# Fitting a minibinder to the helices of a DUF4276 protein

A binding site built from greasy helices with charges scattered among them poses a double problem. The binder must shield leucines, isoleucines and aromatic rings from water, yet leave the neighboring acids and bases either solvated or paired. Such a site lies on this target, a DUF4276 family protein from Nostocales. All structures and changes in binding described here were computed, and none was measured.

Target sequence: MGDEFEGLLYSNPQVFFAWFGESAVSILQAERNGFPSPEHINDNPLTAPSKRIHNSCDGYDKPLHGSLLAIDIGLDSIRQQCQHFNQWLLRLENIIT

Starting binder, 63 residues: MSNIIKEKMKALSDDDLLVILLNIREIIFKKYGIPSDISSDEFYEKHPELIEIFIKSLEEKLQ

Here is the predicted structure of the unmutated complex.
């Protein structure tokens, strides 16, 4: 399954350190560096971000870790790294206001 | 209606809002087969009905 949520977690791989240690961060950072943006990583179901994270981060649990990691990265950082997400949200904000 | 959503969004911490927005977006993109790299112009032009679905889902989460 393609995982939009977990793709955005690549906006700052360093936040994974506290939960999963240096080797996980090194792998995730290398993967992030191989793409122009976090949103490009979710382009193939066989290499989807959720599969990458499960393979690199022993014991990863999306409901628990996904939310806490997203909070540690922060909305501003995700918007800065994820151009499509940021533009989509700006358009939504304009519609709501 | 949009004033109510705006006020409830302002009352949430940035952390809570982020998680709500990301989860609703993922559900909608997966359910309707939207590619993750779609431009915002294409989304809003071709899928205006999904914007309404997103806003309704957001209202339900915010009560």
């Amino acid at each position: 399954m393609g995982d939009e949520f977990e793709g955005l977690l690549y906006s700052n791989p360093q936040v994974f350190f506290a939960w999963f240690g240096e080797s996980a961060v090194s792998i995730l950072q290398a993967e992030r560096n191989g793409f122009p943006s976090p949103e490009h990583i979710n382009d193939n179901p066989l290499t989807a971000p959720s599969k990458r994270i499960h393979n690199s981060c022993d014991g990863y649990d999306k409901p628990l870790h996904g939310s806490l990691l997203a909070i540690d990265i922060g909305l501003d950082s995700i918007r800065q790294q994820c151009q499509h997400f940021n533009q989509w949200l700006l358009r939504l904000e304009n519609i709501i206001t | 209606m949009s004033n109510i959503i705006k006020e409830k969004m302002k009352a949430l911490s940035d952390d809570d809002l982020l998680v709500i927005l990301l989860n609703i977006r993922e559900i909608i993109f997966k359910k309707y087969g939207i590619p993750s790299d779609i431009s915002s112009d294409e989304f809003y032009e071709k899928h205006p009905e999904l914007i309404e679905i997103f806003i309704k889902s957001l209202e339900e989460k915010l009560q």

The binder began with helix 2 laid across target F5, L8, I71, L75 and F85. The following loop and helix 3 covered target W88 and L92, while the N-terminus reached the target's tail. Mutations always refer to the binder, and each design was built on and compared with the incumbent, the best design so far.

## The loop and helix 3 beside the target's C-terminal helix

D15T+Y44W+I55V was predicted to bind worse than the start. Binder D15 had rested against target I71, and I55 against L92. Loop residue Y44 had touched target W88, R91 and I95 and made backbone hydrogen bonds at W88 and L92. Tryptophan is bulkier and lacks tyrosine's hydroxyl, but no reliable pose emerged to show what mattered.

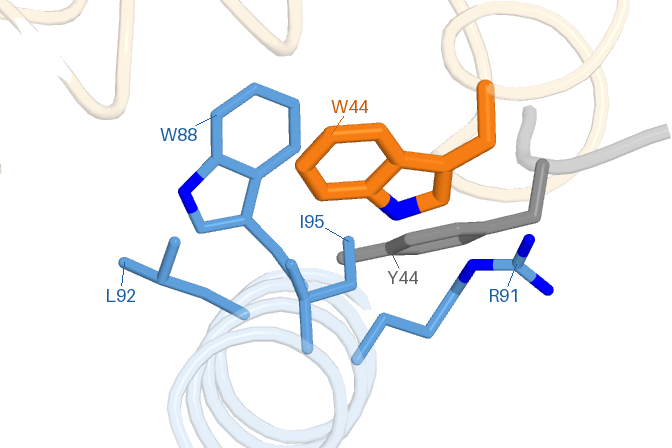
Y44W beside target W88, R91, L92 and I95, with the old side chain gray, the new one orange and target residues blue. Each close-up shows one of several predicted models, with close polar atoms joined by dashes; the description keeps to bonds found in a majority of the models.

Y44I+I55D also bound worse in the prediction, and its placement was uncertain. It removed the aromatic ring from the loop and put an acid where helix 3 had met target L92, a site where shedding water would probably be costly.

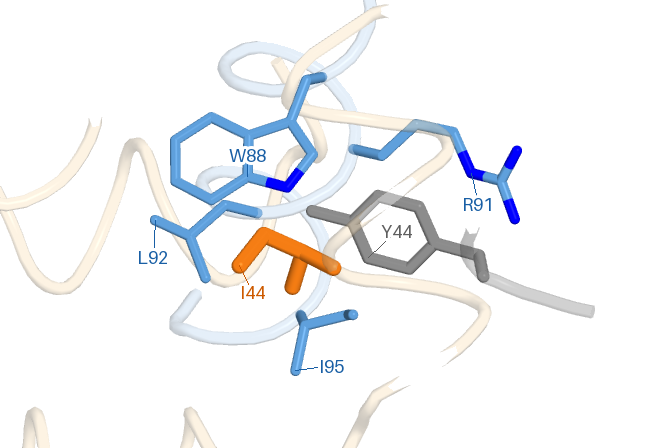
Y44I laid onto the earlier pose, near target W88, R91, L92 and I95.

V19Q+L22M+Y44K gave weaker predicted binding and no dependable complex. On helix 2, V19 had met target S67 and I71, and L22 had nestled against F5, L8 and F85. All the replacements were flexible, and glutamine and lysine brought polar ends to largely nonpolar surroundings.

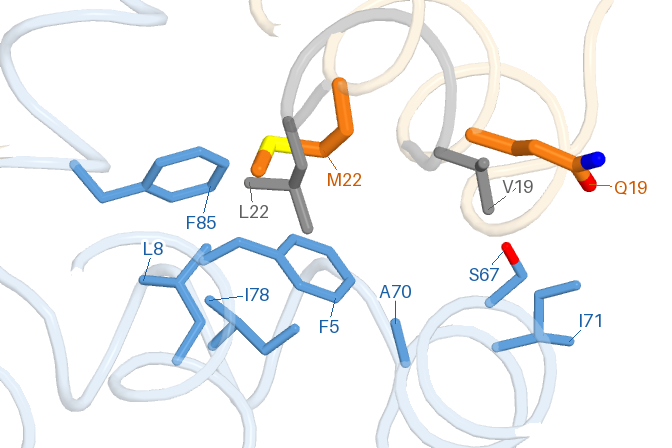
L22M and V19Q among target F5, L8, S67, I71 and F85.

## Helix 2 and its flanks

E26L+S40D+F54Y was predicted to bind worse, with no settled pose. Binder E26 had formed a salt bridge with target K62 and a hydrogen bond to the F5 backbone, though it also sat near the like charge of D3. Leucine could keep neither bond. The other mutations added a charge by target Q87 and a hydroxyl by W88 and L92.

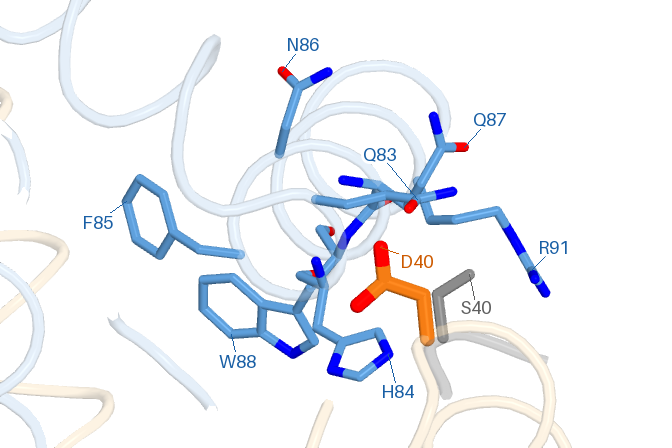
S40D laid onto the earlier pose, near target Q87, W88 and R91.

With E26N+K30I, computed binding again fell and the binder could not be placed reliably. K30 had only grazed target M1 and G2, so the likelier cause was neutralizing E26, the partner of target K62.

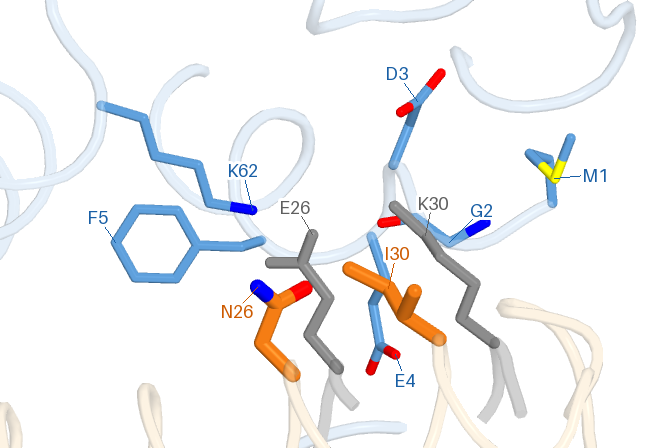
E26N and K30I near target M1, G2, D3, F5 and K62.

L18V+D37K was expected to bind worse too, and yielded no trustworthy structure. Binder L18 had filled the space among target A70, G74, L75 and I78, whereas D37 merely brushed H84. Valine is shorter and less suited to helices, and may have left that space underfilled.

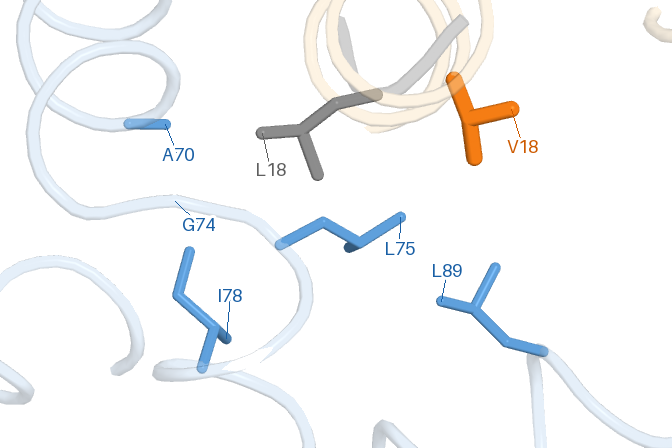
L18V facing target A70, G74, L75 and I78.

For L18F+I55F, the prediction was again for worse binding. Rigid rings replaced the aliphatic side chains at the target's L75 patch and at L92. They may have crowded these sites, though the pose was too uncertain to tell.

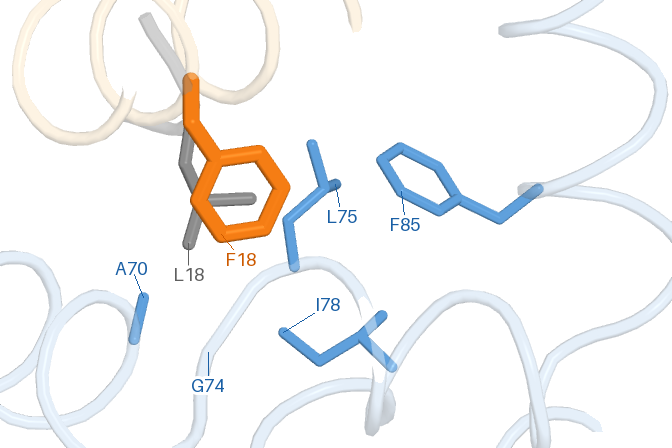
L18F facing target A70, G74, L75, I78 and F85.

L18M+I38M was likewise predicted to bind worse, without a clear binding mode. Loop residue I38 had hardly reached target H84. Since smaller, larger and unbranched replacements for L18 had all lost, leucine's shape may suit its patch, although each had a companion mutation.

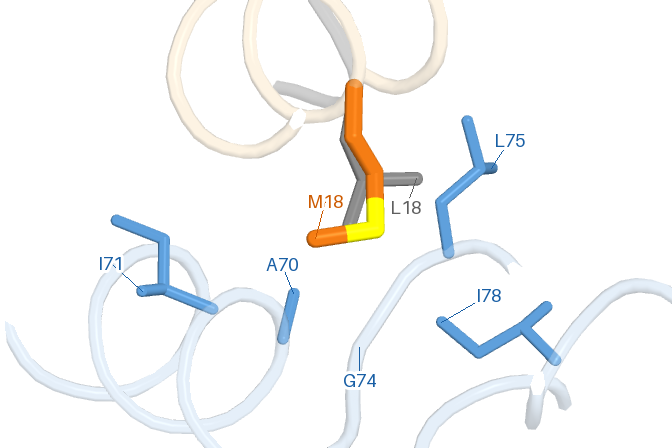
L18M facing target A70, I71, G74, L75 and I78.

## The N-terminus and the loop along the target's tail

S2K+I38P was predicted to bind far better and became the incumbent. Binder S2 had touched target I96 and hydrogen-bonded to its backbone, yet K2 held no lasting contact, and P38 only skimmed W88. The whole pose shifted. Binder I5 gained target I95 and T97, and K6 gained E93, while L18 lost G74, L22 lost F85 and S36 lost E4. Proline restricts the backbone and may have reshaped the loop, but the mutated residues' own contacts did not explain the gain, and neither could be credited alone.

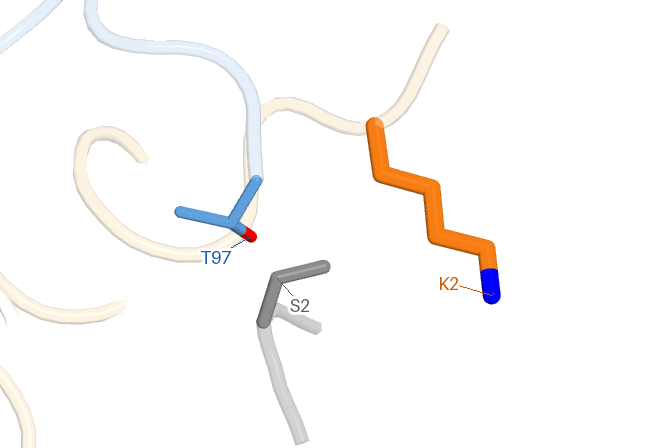
S2K near target T97, with the old binder laid onto the new pose.

K6R+S36K+S39A bound worse than this new incumbent in the model. R6 kept the contact with target E93, and K36, replacing a serine without a steady partner, just grazed H84. A39 retained the backbone hydrogen bond to target R91 but lost serine's packing there. The binder gained contacts at target H84 and Q87, while its M1 left I96 and its I5 left T97, suggesting an unfavorable trade.

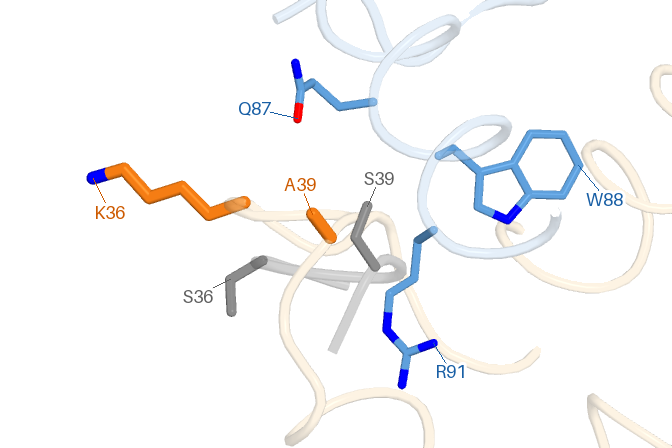
S39A and S36K, shown with target Q87, W88 and R91.

Predicted binding was far worse for I4L+L21Y, which had no credible pose. Binder I4 had scarcely met target T97, but L21 sat against W88 and L89. Forcing a larger ring and a hydroxyl into that hydrophobic contact seemed the likelier problem.

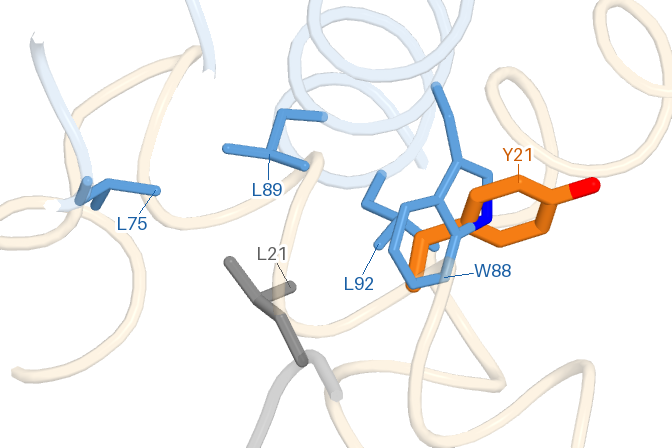
L21Y laid onto the earlier pose, near target L75, W88, L89 and L92.

K2S+I55K was also predicted to bind far worse, leaving the complex unresolved. It restored serine at position 2 and put a charge at position 55, which by now only brushed target T97. Such sparse contacts explained little. I55 may help hold the binder's fold together, so this was no clean test of K2.

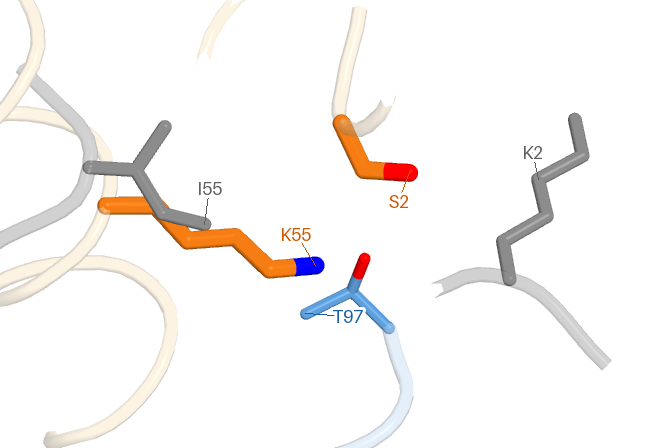
K2S and I55K laid onto the earlier pose, with target T97.

## The surroundings of target W88 and K62

K6Q+I24T+E26D came out far worse in predicted binding. Q6 hydrogen-bonded to the backbone of target E93, and D26 kept the K62 salt bridge, but the smaller, polar T24 lost isoleucine's contact with W88. Binder S39 and Y44 also stopped packing against target R91 and L92, respectively. New contacts at target G74, H84 and F85 apparently did not compensate for the looser hold on this helix.

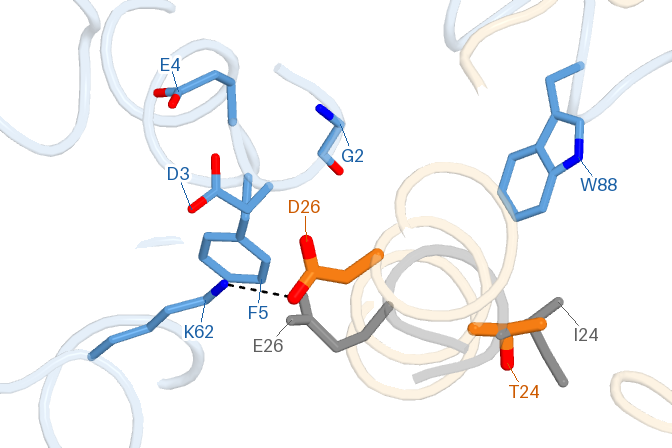
E26D and I24T, shown with target D3, F5, K62 and W88.

S39Q+D41E was expected to bind far worse and could not be positioned with confidence. Both original residues had engaged target R91, S39 through a backbone hydrogen bond and packing, D41 through a salt bridge. Glutamate kept the charge, so side-chain length may have mattered at either position.

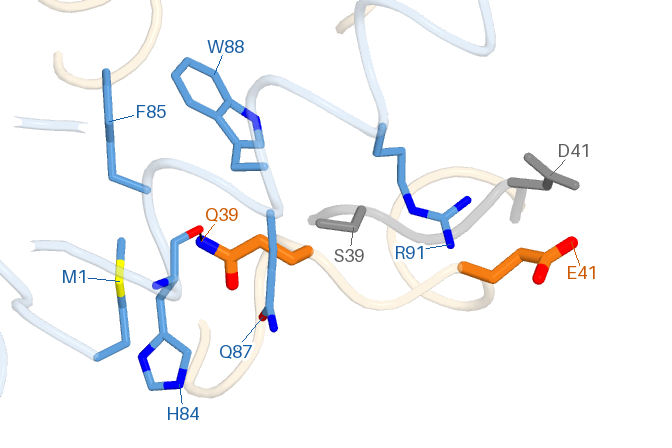
S39Q and D41E near target Q87, W88 and R91.

The model had I34K+D41Q+F54M binding far worse, with no firm pose. Lysine replaced a loop residue that lightly touched target G2 and D3. Glutamine removed the charge paired with target R91, and methionine removed the ring against L92, either of which could have hurt.

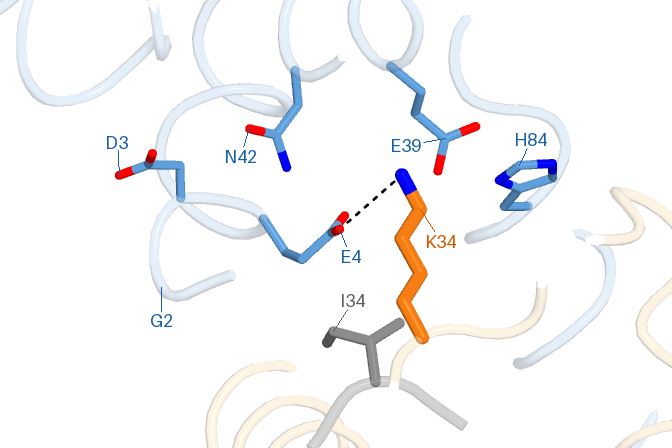
I34K near target G2, D3, E4 and H84.

K2L+E26Y+Y44V was predicted to bind far worse and gave no reliable arrangement. K2 had no steady partner to lose, but tyrosine could not reproduce E26's salt bridge with target K62. Nor could valine supply Y44's side-chain hydrogen bonding or its reach across target W88, L92 and I95.

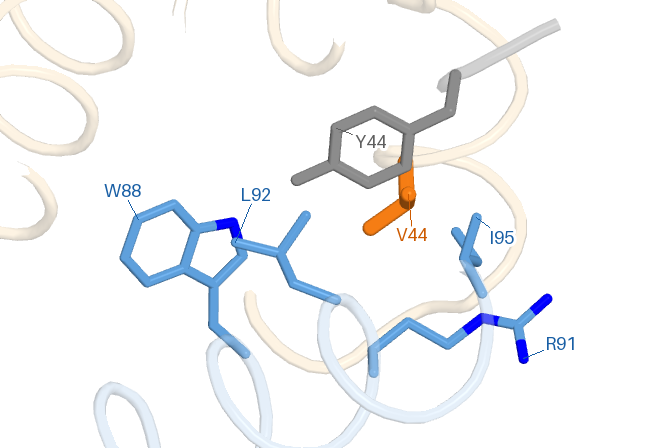
Y44V near target W88, R91, L92 and I95.

## The rim of the site, by target D76 and M1

D14N+I34P+P35S was predicted to bind better and took over as incumbent. At the start of helix 2, N14 kept aspartate's contact with target L75 and added a hydrogen bond to D76. An amide can donate a hydrogen bond to an acid that a carboxylate would repel, which plausibly helped. P34 only grazed target M1, position 35 still had no steady partner, and S39 lost its packing against target R91. The moved proline could nevertheless have contributed through loop shape.

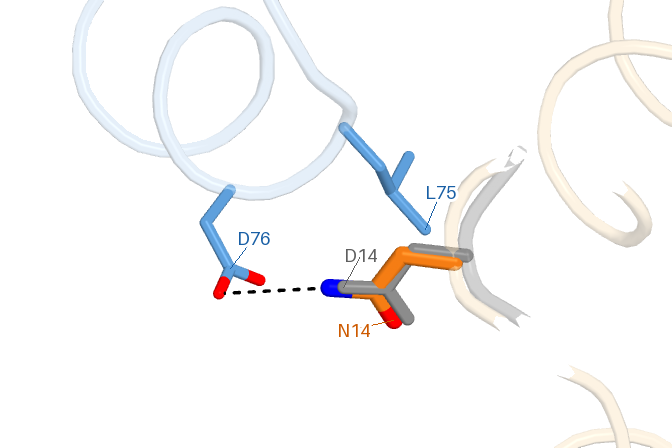
D14N beside target L75 and D76.

I24V+P34V+F54L lowered predicted binding. V24 and L54 still met target W88 and L92, respectively, though with smaller side chains, and V34 skimmed M1, G2 and D3. Binder I5 gained target L92 as Y44 lost it, and the bond from N14 to target D76 disappeared. Thinner hydrophobic packing may have contributed to the loss.

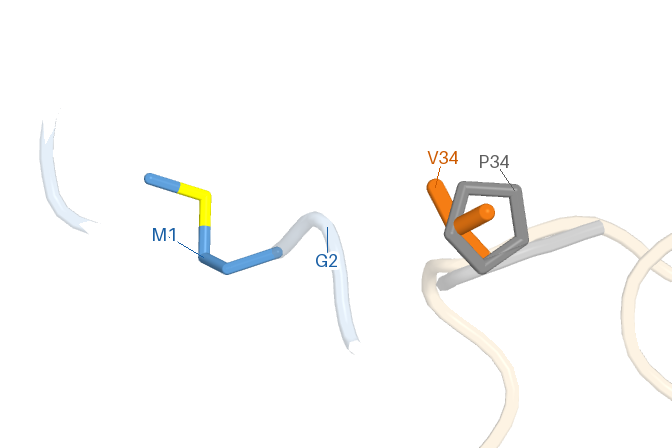
P34V near target M1 and G2.

I24L+S39A+E49D left predicted binding about the same, so the incumbent stayed. L24 reached target L92 as well as W88, and binder R25, I28 and P38 picked up target M1. Against that, A39 lost serine's hydrogen bond to the target W88 backbone, and N14 lost its bond to D76. Position 49 had no steady target contact with either acid. The gains and losses may simply have balanced.

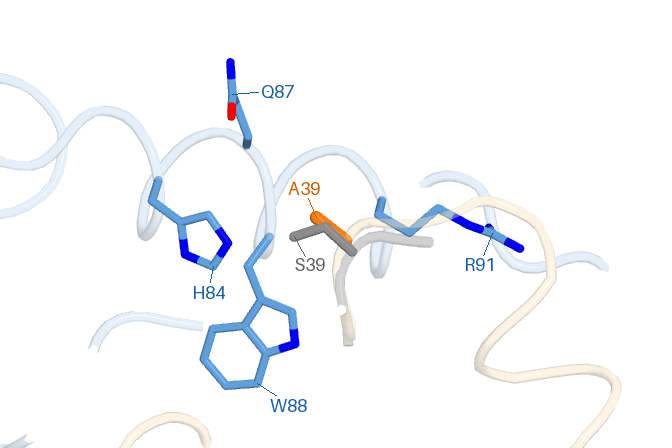
S39A near target H84, Q87, W88 and R91.

## What the target wants from a binder

The best design carried S2K+D14N+I34P+P35S+I38P. It was predicted to bind far better than the start, with a confidently modelled interface.

Its sequence: MKNIIKEKMKALSNDDLLVILLNIREIIFKKYGPSSDPSSDEFYEKHPELIEIFIKSLEEKLQ

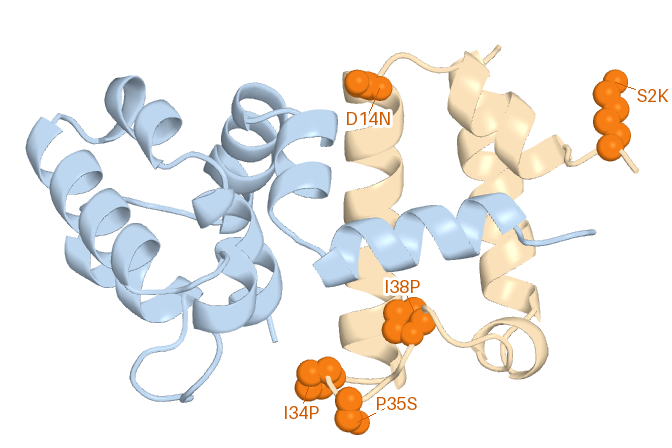
The final complex, with the target pale blue, the binder pale orange and the side chains that differ from the start as orange spheres.

The predictions favored a closely fitted hydrophobic center. On the binder, that meant leucine at 18 against target A70, L75 and I78, at 21 against W88 and L89, and at 22 against F5. Position 24 suited isoleucine or leucine beside target W88. Binder Y44 and F54 supplied rings over target L92, with the tyrosine also hydrogen-bonding to W88, while I5 and M9 covered the end of the same target helix.

At the edges, the predictions favored acids at binder 26 and 41, opposite target K62 and R91, and a neutral hydrogen-bond donor at 14, opposite target D76. The largest predicted gain came with K2 and P38, which hardly touched the target, suggesting that loop shape and pose deserve attention alongside direct contacts.

Designs fared worse in the predictions when they resized the central side chains, put charge on hydrophobic contacts, replaced Y44 or removed either salt bridge. Because every design combined mutations, and many losing ones lacked a reliable pose, these preferences remain inferences about individual positions.